# Nanobody variants against a Pseudovibrio phage tail assembly protein

Our target was a phage tail assembly protein from Pseudovibrio.

Target sequence: MNQITVKLQVPVEHDGRTYNELVFREPTVADMITAEKFEKETLESNAVLLAAMADVSLPVIKRLKVYDYNACDTLTVPLFLPPDKRPGEGEDPNVEAVTEKP

Starting nanobody, numbered sequentially along the chain: EVQLVESGGGLVQPGGSLTLSCAASGFTSIPDLTAWYRQAPGKKRELVAGINKDDITGYMDSVKGRFTISRDNAKNSVYLQMNSLRAEDTAVYYCAAYIRLSPRPGDVIDYWGQGTLVTVSS

Predicted complex (target, then binder):
């Protein structure tokens, strides 16, 4: 159950619903592909990715205040990383980033 | 040299409370995200809570309302206040810090502490 709930400082209203928080799941390759159909490495493509992860429409993300968007963007970072399959118990705790990219 | 040191773990009764601390040293600025993870015996490590530079927080569903993450910048420390503890909260708790390298999702350097054991014994 790898989800994170981000409570919004300023709730968003869209289509008669009020969003006081957003719940983000781990992204899939399908989510990445959906986002990459927009102009790559843009605010909009990243907003599409966040919308997919939260199962909300894109306007919900677009209506966030910037600081709430930044919170969603940062608090979801761990969801992009693999779980540590071999934690270094009692060994080097300063493991350099074992990034996903070979 | 960057270091994260967790403390505050211990044995606690169900329904009890415990505060974990993560002391950071060697960072030149506040990490983009500091997060707590936990790993119970025989289970995968899971994200518990996170706090960003603006002190905005996020929680996994099972701890929402019971756990509170906070930061004290003067002490270079992040805390996890754990209330209403349950047996299933028993785990080694790890502090992690993330520095973003680019706007791309997941493009970070991560740093980890050694972990602190929390045991909730009925």
């Amino acid at each position: 159950m790898n989800q994170i709930t981000v409570k919004l400082q300023v709730p968003v209203e869209h289509d008669g619903r009020t969003y006081n928080e957003l719940v983000f799941r781990e992204p899939t390759v399908a989510d990445m592909i959906t986002a990459e159909k927009f102009e790559k490495e843009t605010l909009e493509s990243n907003a599409v990715l966040l919308a997919a992860m939260a199962d909300v429409s894109l306007p919900v993300i677009k209506r966030l205040k910037v600081y709430d968007y930044n919170a969603c963007d940062t608090l979801t970072v761990p969801l992009f990383l693999p779980p540590d399959k071999r934690p270094g118990e009692g060994e080097d705790p300063n493991v350099e980033a074992v990034t996903e990219k070979p | 040299e960057v270091q994260l040191v967790e403390s505050g773990g211990g044995l606690v009764q169900p329904g009890g409370s415990l505060t974990l601390s993560c002391a950071a040293s060697g960072f030149t600025s506040i990490p983009d995200l500091t997060a707590w993870y936990r790993q119970a015996p025989g289970k995968k490590r899971e994200l518990v809570a996170g706090i960003n530079k603006d002190d905005i927080t996020g929680y996994m569903d099972s701890v929402k309302g019971r756990f509170t993450i906070s930061r004290d910048n003067a002490k270079n420390s992040v805390y996890l206040q754990m209330n209403s503890l349950r047996a299933e909260d028993t785990a080694v708790y790890y502090c992690a810090a993330y520095i973003r390298l680019s706007p791309r999702p997941g493009d970070v350097i991560d740093y980890w502490g050694q972990g602190t054991l929390v045991t909730v014994s009925s």

Nothing here was measured experimentally; both the structures and the effects on binding were computed.

## p.Asn52Leu

For the p.Asn52Leu variant, predicted binding was worse than for the starting design, which remained the running best. Asn52, in the binder's CDR2, had made a hydrogen bond to target Thr74. A leucine side chain cannot make that bond, but the variant could not be placed reliably on the target, so the cause stayed open.

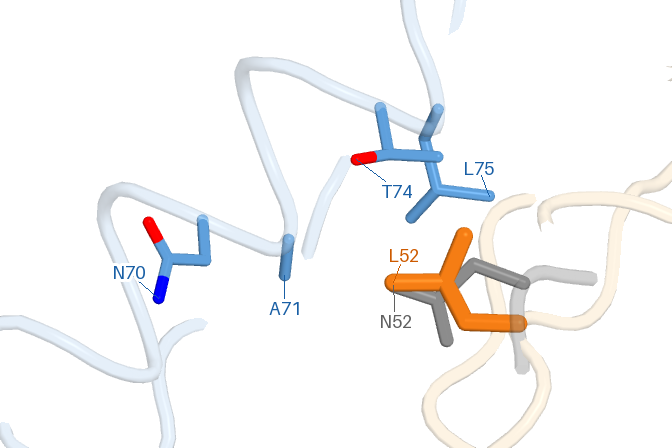
The p.Asn52Leu edit, with the old side chain in gray, the new one in orange, and target Asn70, Ala71, Thr74 and Leu75 in blue. Dashes in these pictures mark polar contacts in a single prediction; the description keeps to bonds found in a majority of the models.

## p.Val108Ala

In the next round, p.Val108Ala was a predicted loss for binding. The CDR3 valine had rested against target Val77 and Leu81. Alanine may have been too short to cover that hydrophobic patch, though there was no trustworthy structure of the variant to check.

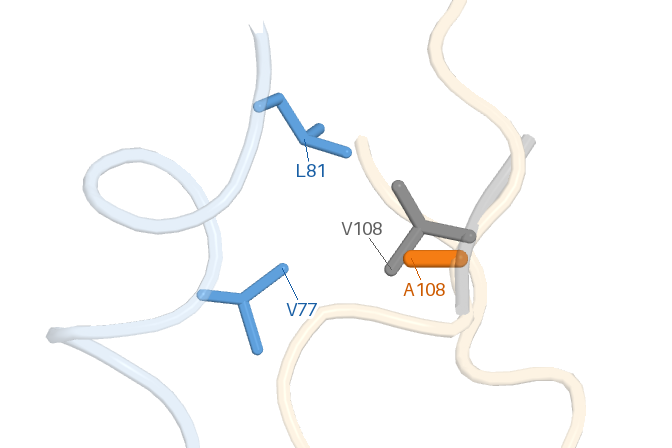
The p.Val108Ala edit beside target Val77 and Leu81.

## p.Ile56Phe

The model said p.Ile56Phe greatly strengthened the interface, and this variant became the running best. In CDR2, isoleucine had packed against target Tyr67 and Ala71; phenylalanine kept both and reached Gln9 as well. A broad aromatic ring plausibly covered this surface more fully. Elsewhere, the binder's framework Leu47 gained packing and a backbone hydrogen bond with target Asn2, while binder Val108 let go of target Val77.

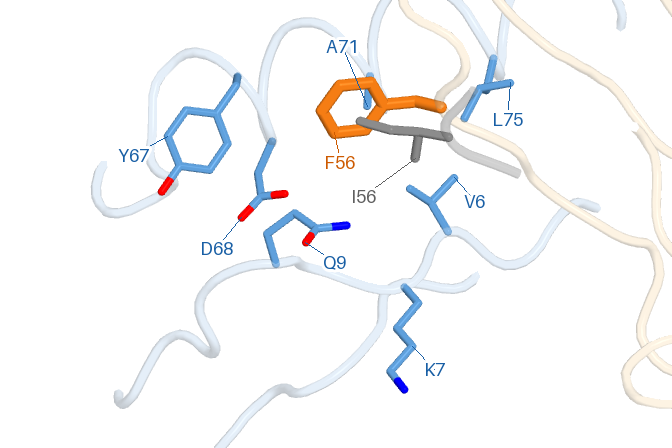
The p.Ile56Phe edit among target residues including Gln9, Tyr67 and Ala71.

## p.Gly58Tyr

After p.Gly58Tyr, predicted affinity was far lower than for the running best, which now carried Phe56. Gly58 in CDR2 had only grazed target Ile4, Thr5 and Leu75. Tyrosine pressed against Ile4, but the binder shifted. Its Val108 regained target Val77, while its Leu47 lost both contacts with target Asn2 and its Tyr59 lost a backbone-to-backbone hydrogen bond with target Thr5. We can infer that having no side chain here let CDR2 lie close to the target's strand.

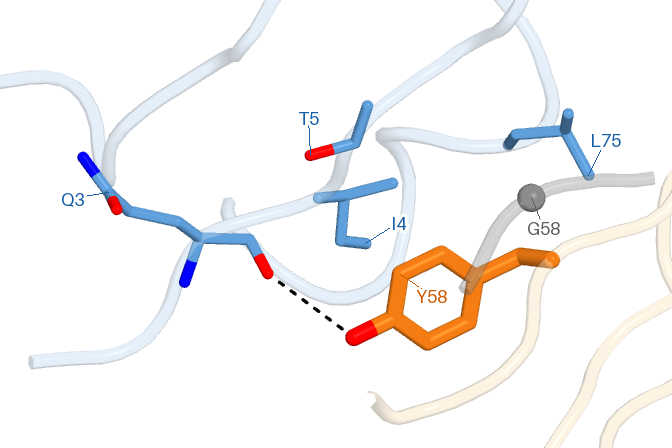
The p.Gly58Tyr edit with target Gln3, Ile4, Thr5 and Leu75.

## p.Pro105Ile

The p.Pro105Ile edit was expected to weaken binding, and was dropped. This CDR3 proline had touched target Leu49 and Phe80, whereas isoleucine kept only Phe80. Proline also restricts the backbone, so a change in the loop's preferred shape may have added to the cost.

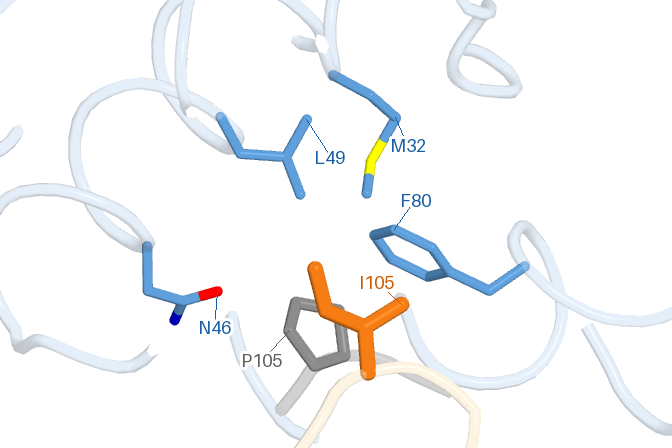
The p.Pro105Ile edit near target Met32, Asn46, Leu49 and Phe80.

## p.Tyr98Phe

For the p.Tyr98Phe variant, modelled binding was worse. In the running best, this CDR3 tyrosine lay against target Leu81. Phenylalanine kept that contact and added target Val77, but a salt bridge between binder Asp110 and target Lys85 disappeared. Removing the hydroxyl perhaps disturbed the polar surroundings more than the extra packing could repay.

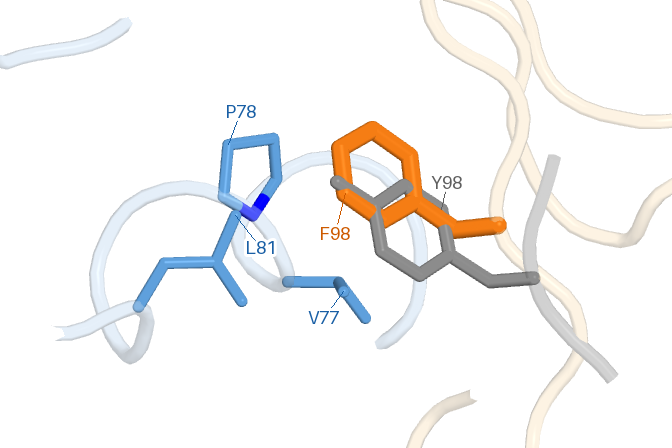
The p.Tyr98Phe edit with target Val77, Pro78 and Leu81.

## p.Leu33His

Moving to CDR1, p.Leu33His was a large loss for predicted binding. Leucine had sat against target Leu75 and Pro78, and the histidine variant gave no dependable arrangement of the complex. A rigid, polar ring was probably a poor substitute for an aliphatic side chain on that nonpolar helical surface.

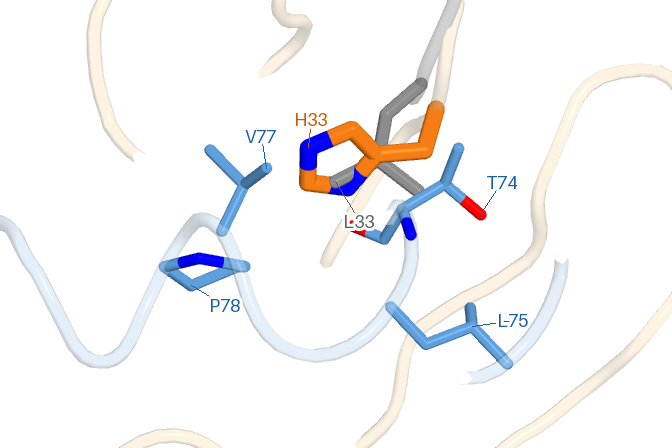
The p.Leu33His edit beside target Thr74, Leu75, Val77 and Pro78.

## p.Thr57Ile

The model said p.Thr57Ile weakened the interface. At this CDR2 position, threonine and isoleucine alike merely brushed target Thr5 and Leu75, so the added hydrophobicity bought no real packing. Binder Leu47 also stopped packing against target Asn2, which suggested an indirect cost.

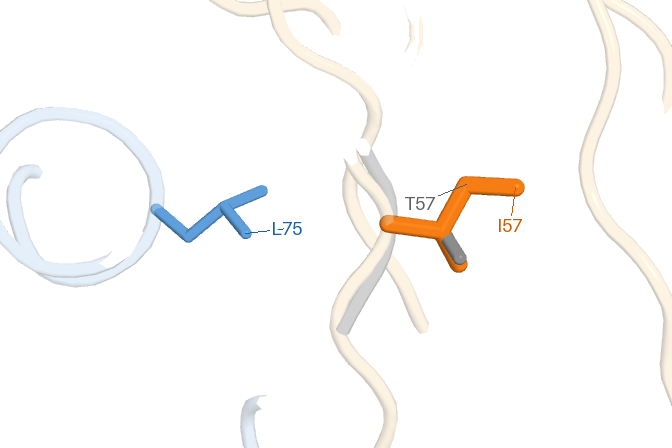
The p.Thr57Ile edit near target Leu75.

## p.Tyr59Val

After p.Tyr59Val, computed affinity was lower. The backbone of this CDR2 residue was hydrogen-bonded to the backbone of target Thr5 both before and after the edit. The contacts therefore did not explain the decline, and preserving that bond was evidently not enough.

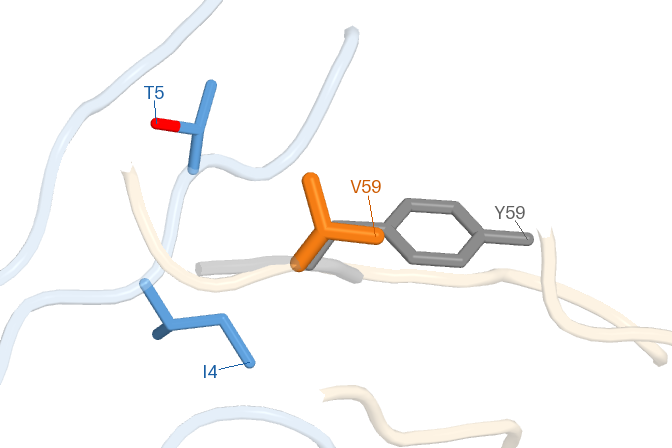
The p.Tyr59Val edit alongside target Ile4 and Thr5.

## p.Val108Leu

Back in CDR3, p.Val108Leu was expected to weaken binding sharply. Leucine met target Leu81 as valine had, and the only contact lost was the packing of binder Leu47 against target Asn2, little to account for so large an effect. With alanine also unfavorable, the position seemed to prefer valine's size and branching.

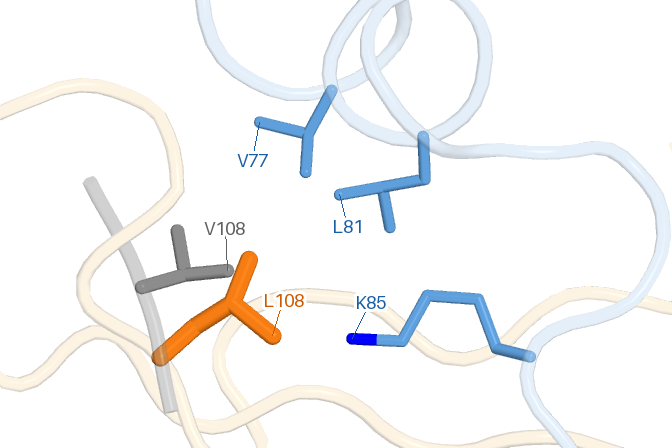
The p.Val108Leu edit with target Val77, Leu81 and Lys85.

## p.Gly58Leu

For the p.Gly58Leu variant, predicted binding was far worse. Leucine packed against target Ile4 and Leu75, which glycine had hardly reached, and again the binder moved. As with tyrosine, binder Val108 recovered target Val77, but Leu47 came away from target Asn2 and the backbone bond from Tyr59 to target Thr5 broke. New hydrophobic contact apparently could not make up for displacing the backbone.

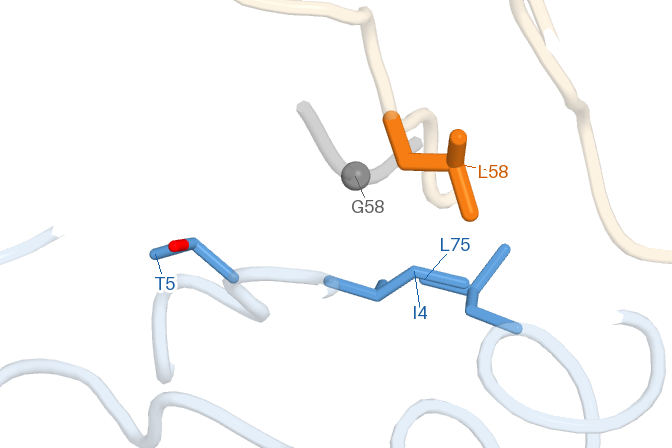
The p.Gly58Leu edit beside target Ile4, Thr5 and Leu75.

## p.Pro105Arg

The p.Pro105Arg edit was roughly binding-neutral in the prediction, so the running best kept its proline. Where proline had touched target Leu49 and Phe80, arginine lay along Leu50, Thr76, Val77 and Phe80. It hydrogen-bonded to target Asn46, Thr76 and the backbone of Asp73, and formed a salt bridge with Asp73. Binder Tyr94 also gained a hydrogen bond to target Arg86.

Why did all that bring no advantage? Possibly the new contacts only just paid for giving up proline's rigidity, ordering a long side chain and stripping water from its charge.

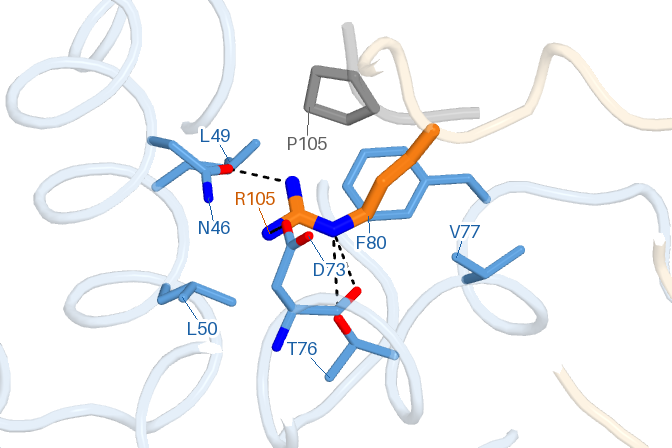
The p.Pro105Arg edit among target residues including Asn46, Asp73, Thr76 and Phe80.

## p.Thr57Asp

The model said p.Thr57Asp strengthened the interface, and Asp57 joined Phe56 in the running best. Like threonine, aspartate made only glancing contact with target Thr5 and Leu75, although the binder settled into a different position. No new contact explained the gain. Set beside the isoleucine result, it suggested that this CDR2 site favored a polar side chain.

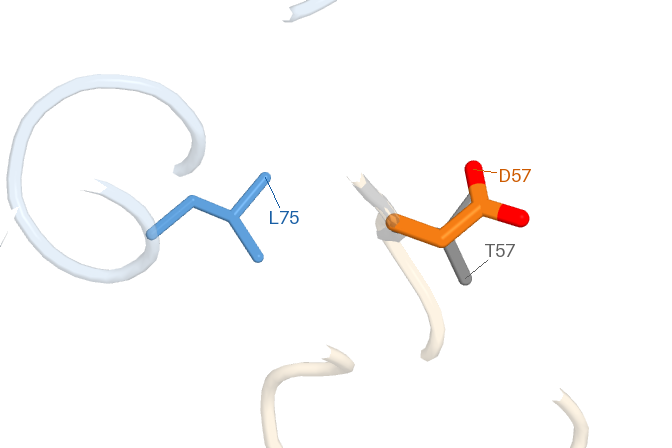
The p.Thr57Asp edit near target Leu75.

## p.Leu33Tyr

After p.Leu33Tyr, predicted affinity was far below that of the new running best. Leucine had still been lying against target Leu75 and Pro78, and with tyrosine the binder's placement became uncertain. Both rings tried in this CDR1 position had now fared badly, which pointed to a need for leucine's shape and nonpolar character.

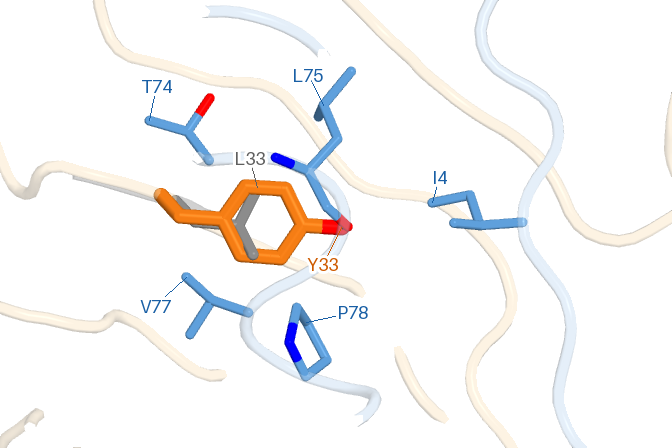
The p.Leu33Tyr edit with target Ile4, Thr74, Leu75, Val77 and Pro78.

## p.Asn52Thr

The p.Asn52Thr edit was expected to improve binding, and it was carried forward with Phe56 and Asp57. Asparagine's hydrogen bond to target Thr74 gave way to packing against Thr74 and Leu75. The binder shifted, and its framework Tyr94 came to rest on target Pro87.

So that hydrogen bond was dispensable. Small, partly polar threonine may have fitted against the helix where the bulkier leucine could not, though leucine had been tried in an earlier background.

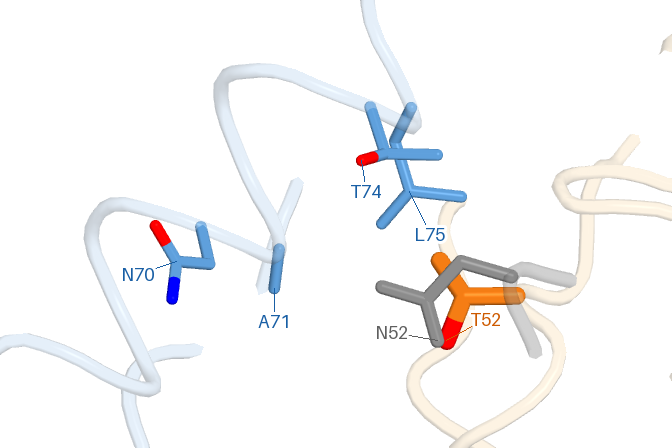
The p.Asn52Thr edit beside target Asn70, Ala71, Thr74 and Leu75.

## p.Pro105Thr

For the p.Pro105Thr variant, computed binding was far worse. By this round, the proline packed only against target Phe80, and threonine did the same, while binder Lys44 gained a contact with target Asp84. Those contacts did not explain the drop, but it fitted the idea that proline helped to shape CDR3.

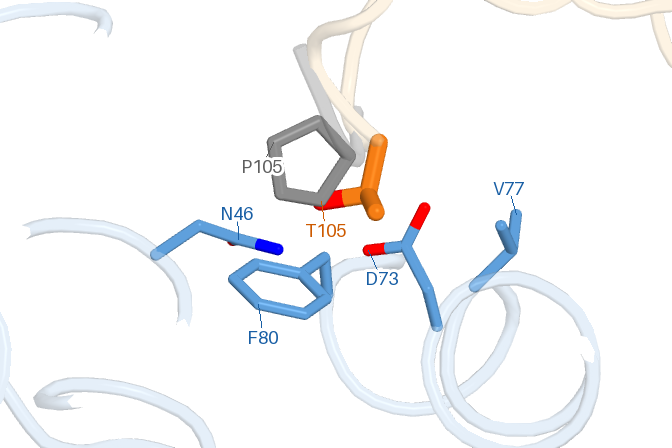
The p.Pro105Thr edit with target Asn46, Asp73, Val77 and Phe80.

## p.Gly58Phe

Returning to CDR2, p.Gly58Phe was a heavy loss for predicted binding. Glycine had been skimming target Ile4, Thr5 and Leu75, and phenylalanine yielded no convincing complex. Given the tyrosine and leucine results, crowding against the target's strand was the likely cause.

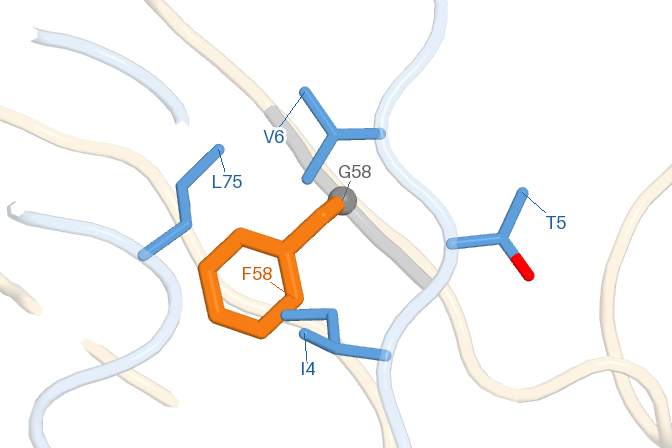
The p.Gly58Phe variant laid onto the earlier design's pose, with target Ile4, Thr5, Val6 and Leu75.

## p.Tyr59Arg

The model said p.Tyr59Arg weakened the interface, leaving the running best unchanged. The backbone bond to target Thr5 survived, but binder Leu47, Lys64 and Tyr94 lost their packing against target Asn2, Thr5 and Pro87, respectively. Since valine had also fallen short, the tyrosine ring may have helped support this part of the binder.

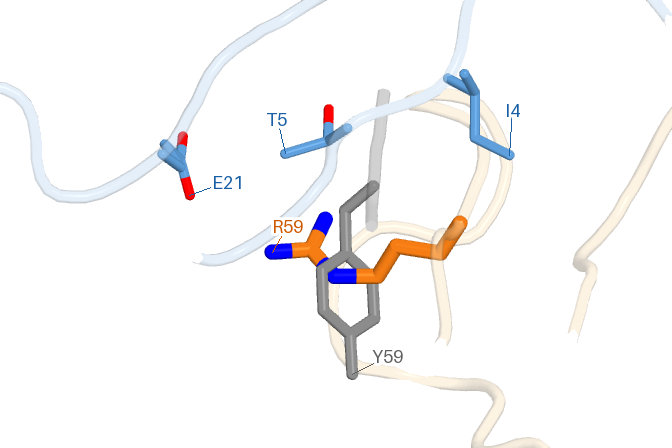
The p.Tyr59Arg edit alongside target Ile4, Thr5 and Glu21.

## p.Asn52Thr/p.Ile56Phe/p.Thr57Asp

The best design in the series was p.Asn52Thr/p.Ile56Phe/p.Thr57Asp, with all its edits in CDR2. It was predicted to bind far better than the start, and its interface was modelled with confidence.

Final sequence: EVQLVESGGGLVQPGGSLTLSCAASGFTSIPDLTAWYRQAPGKKRELVAGITKDDFDGYMDSVKGRFTISRDNAKNSVYLQMNSLRAEDTAVYYCAAYIRLSPRPGDVIDYWGQGTLVTVSS

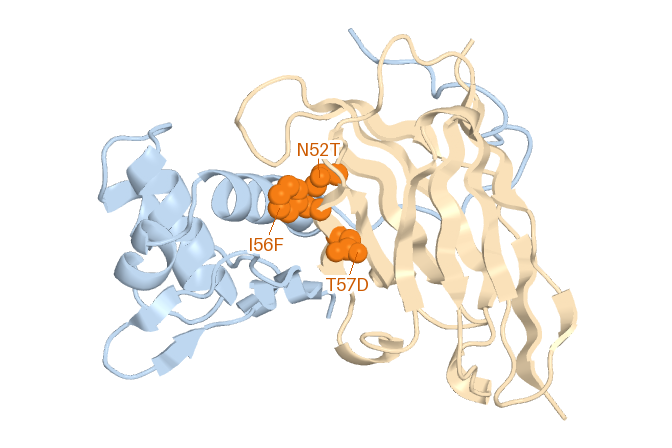
The whole final complex, with the target in pale blue, the binder in pale orange and the side chains of p.Asn52Thr/p.Ile56Phe/p.Thr57Asp as orange spheres.

## What the predictions favored

So what did this target want from a binder? In CDR2, the predictions favored an aromatic ring at 56, against target Gln9, Tyr67 and Ala71, which gave the largest gain. They also favored a compact threonine at 52, against target Thr74 and Leu75, and aspartate at 57, for less clear reasons. Glycine at 58 appeared to leave room for the backbone of Tyr59 to pair with target Thr5.

Along the target's hydrophobic helical surface, they favored keeping binder Leu33 on Leu75 and Pro78, binder Pro105 on Phe80, and binder Tyr98 and Val108 on Leu81. Arginine was the only tolerated replacement tried at 105. Around this core, binder Leu47 contacted target Asn2, Ile4 and Pro78, and binder Arg45, Lys64, Arg100 and Arg104 formed salt bridges with target Asp84, Glu21, Asp73 and Glu41, respectively, although no round tested those positions.

The predictions went most strongly against bulk at binder position 58, polar rings at 33, threonine at 105 and leucine at 108. They also disfavored leucine at 52, isoleucine at 57 or 105, alanine at 108, and the replacements tried for Tyr59 and Tyr98. Extra contacts alone were a poor guide to predicted binding, above all when they came at the expense of the backbone pairing.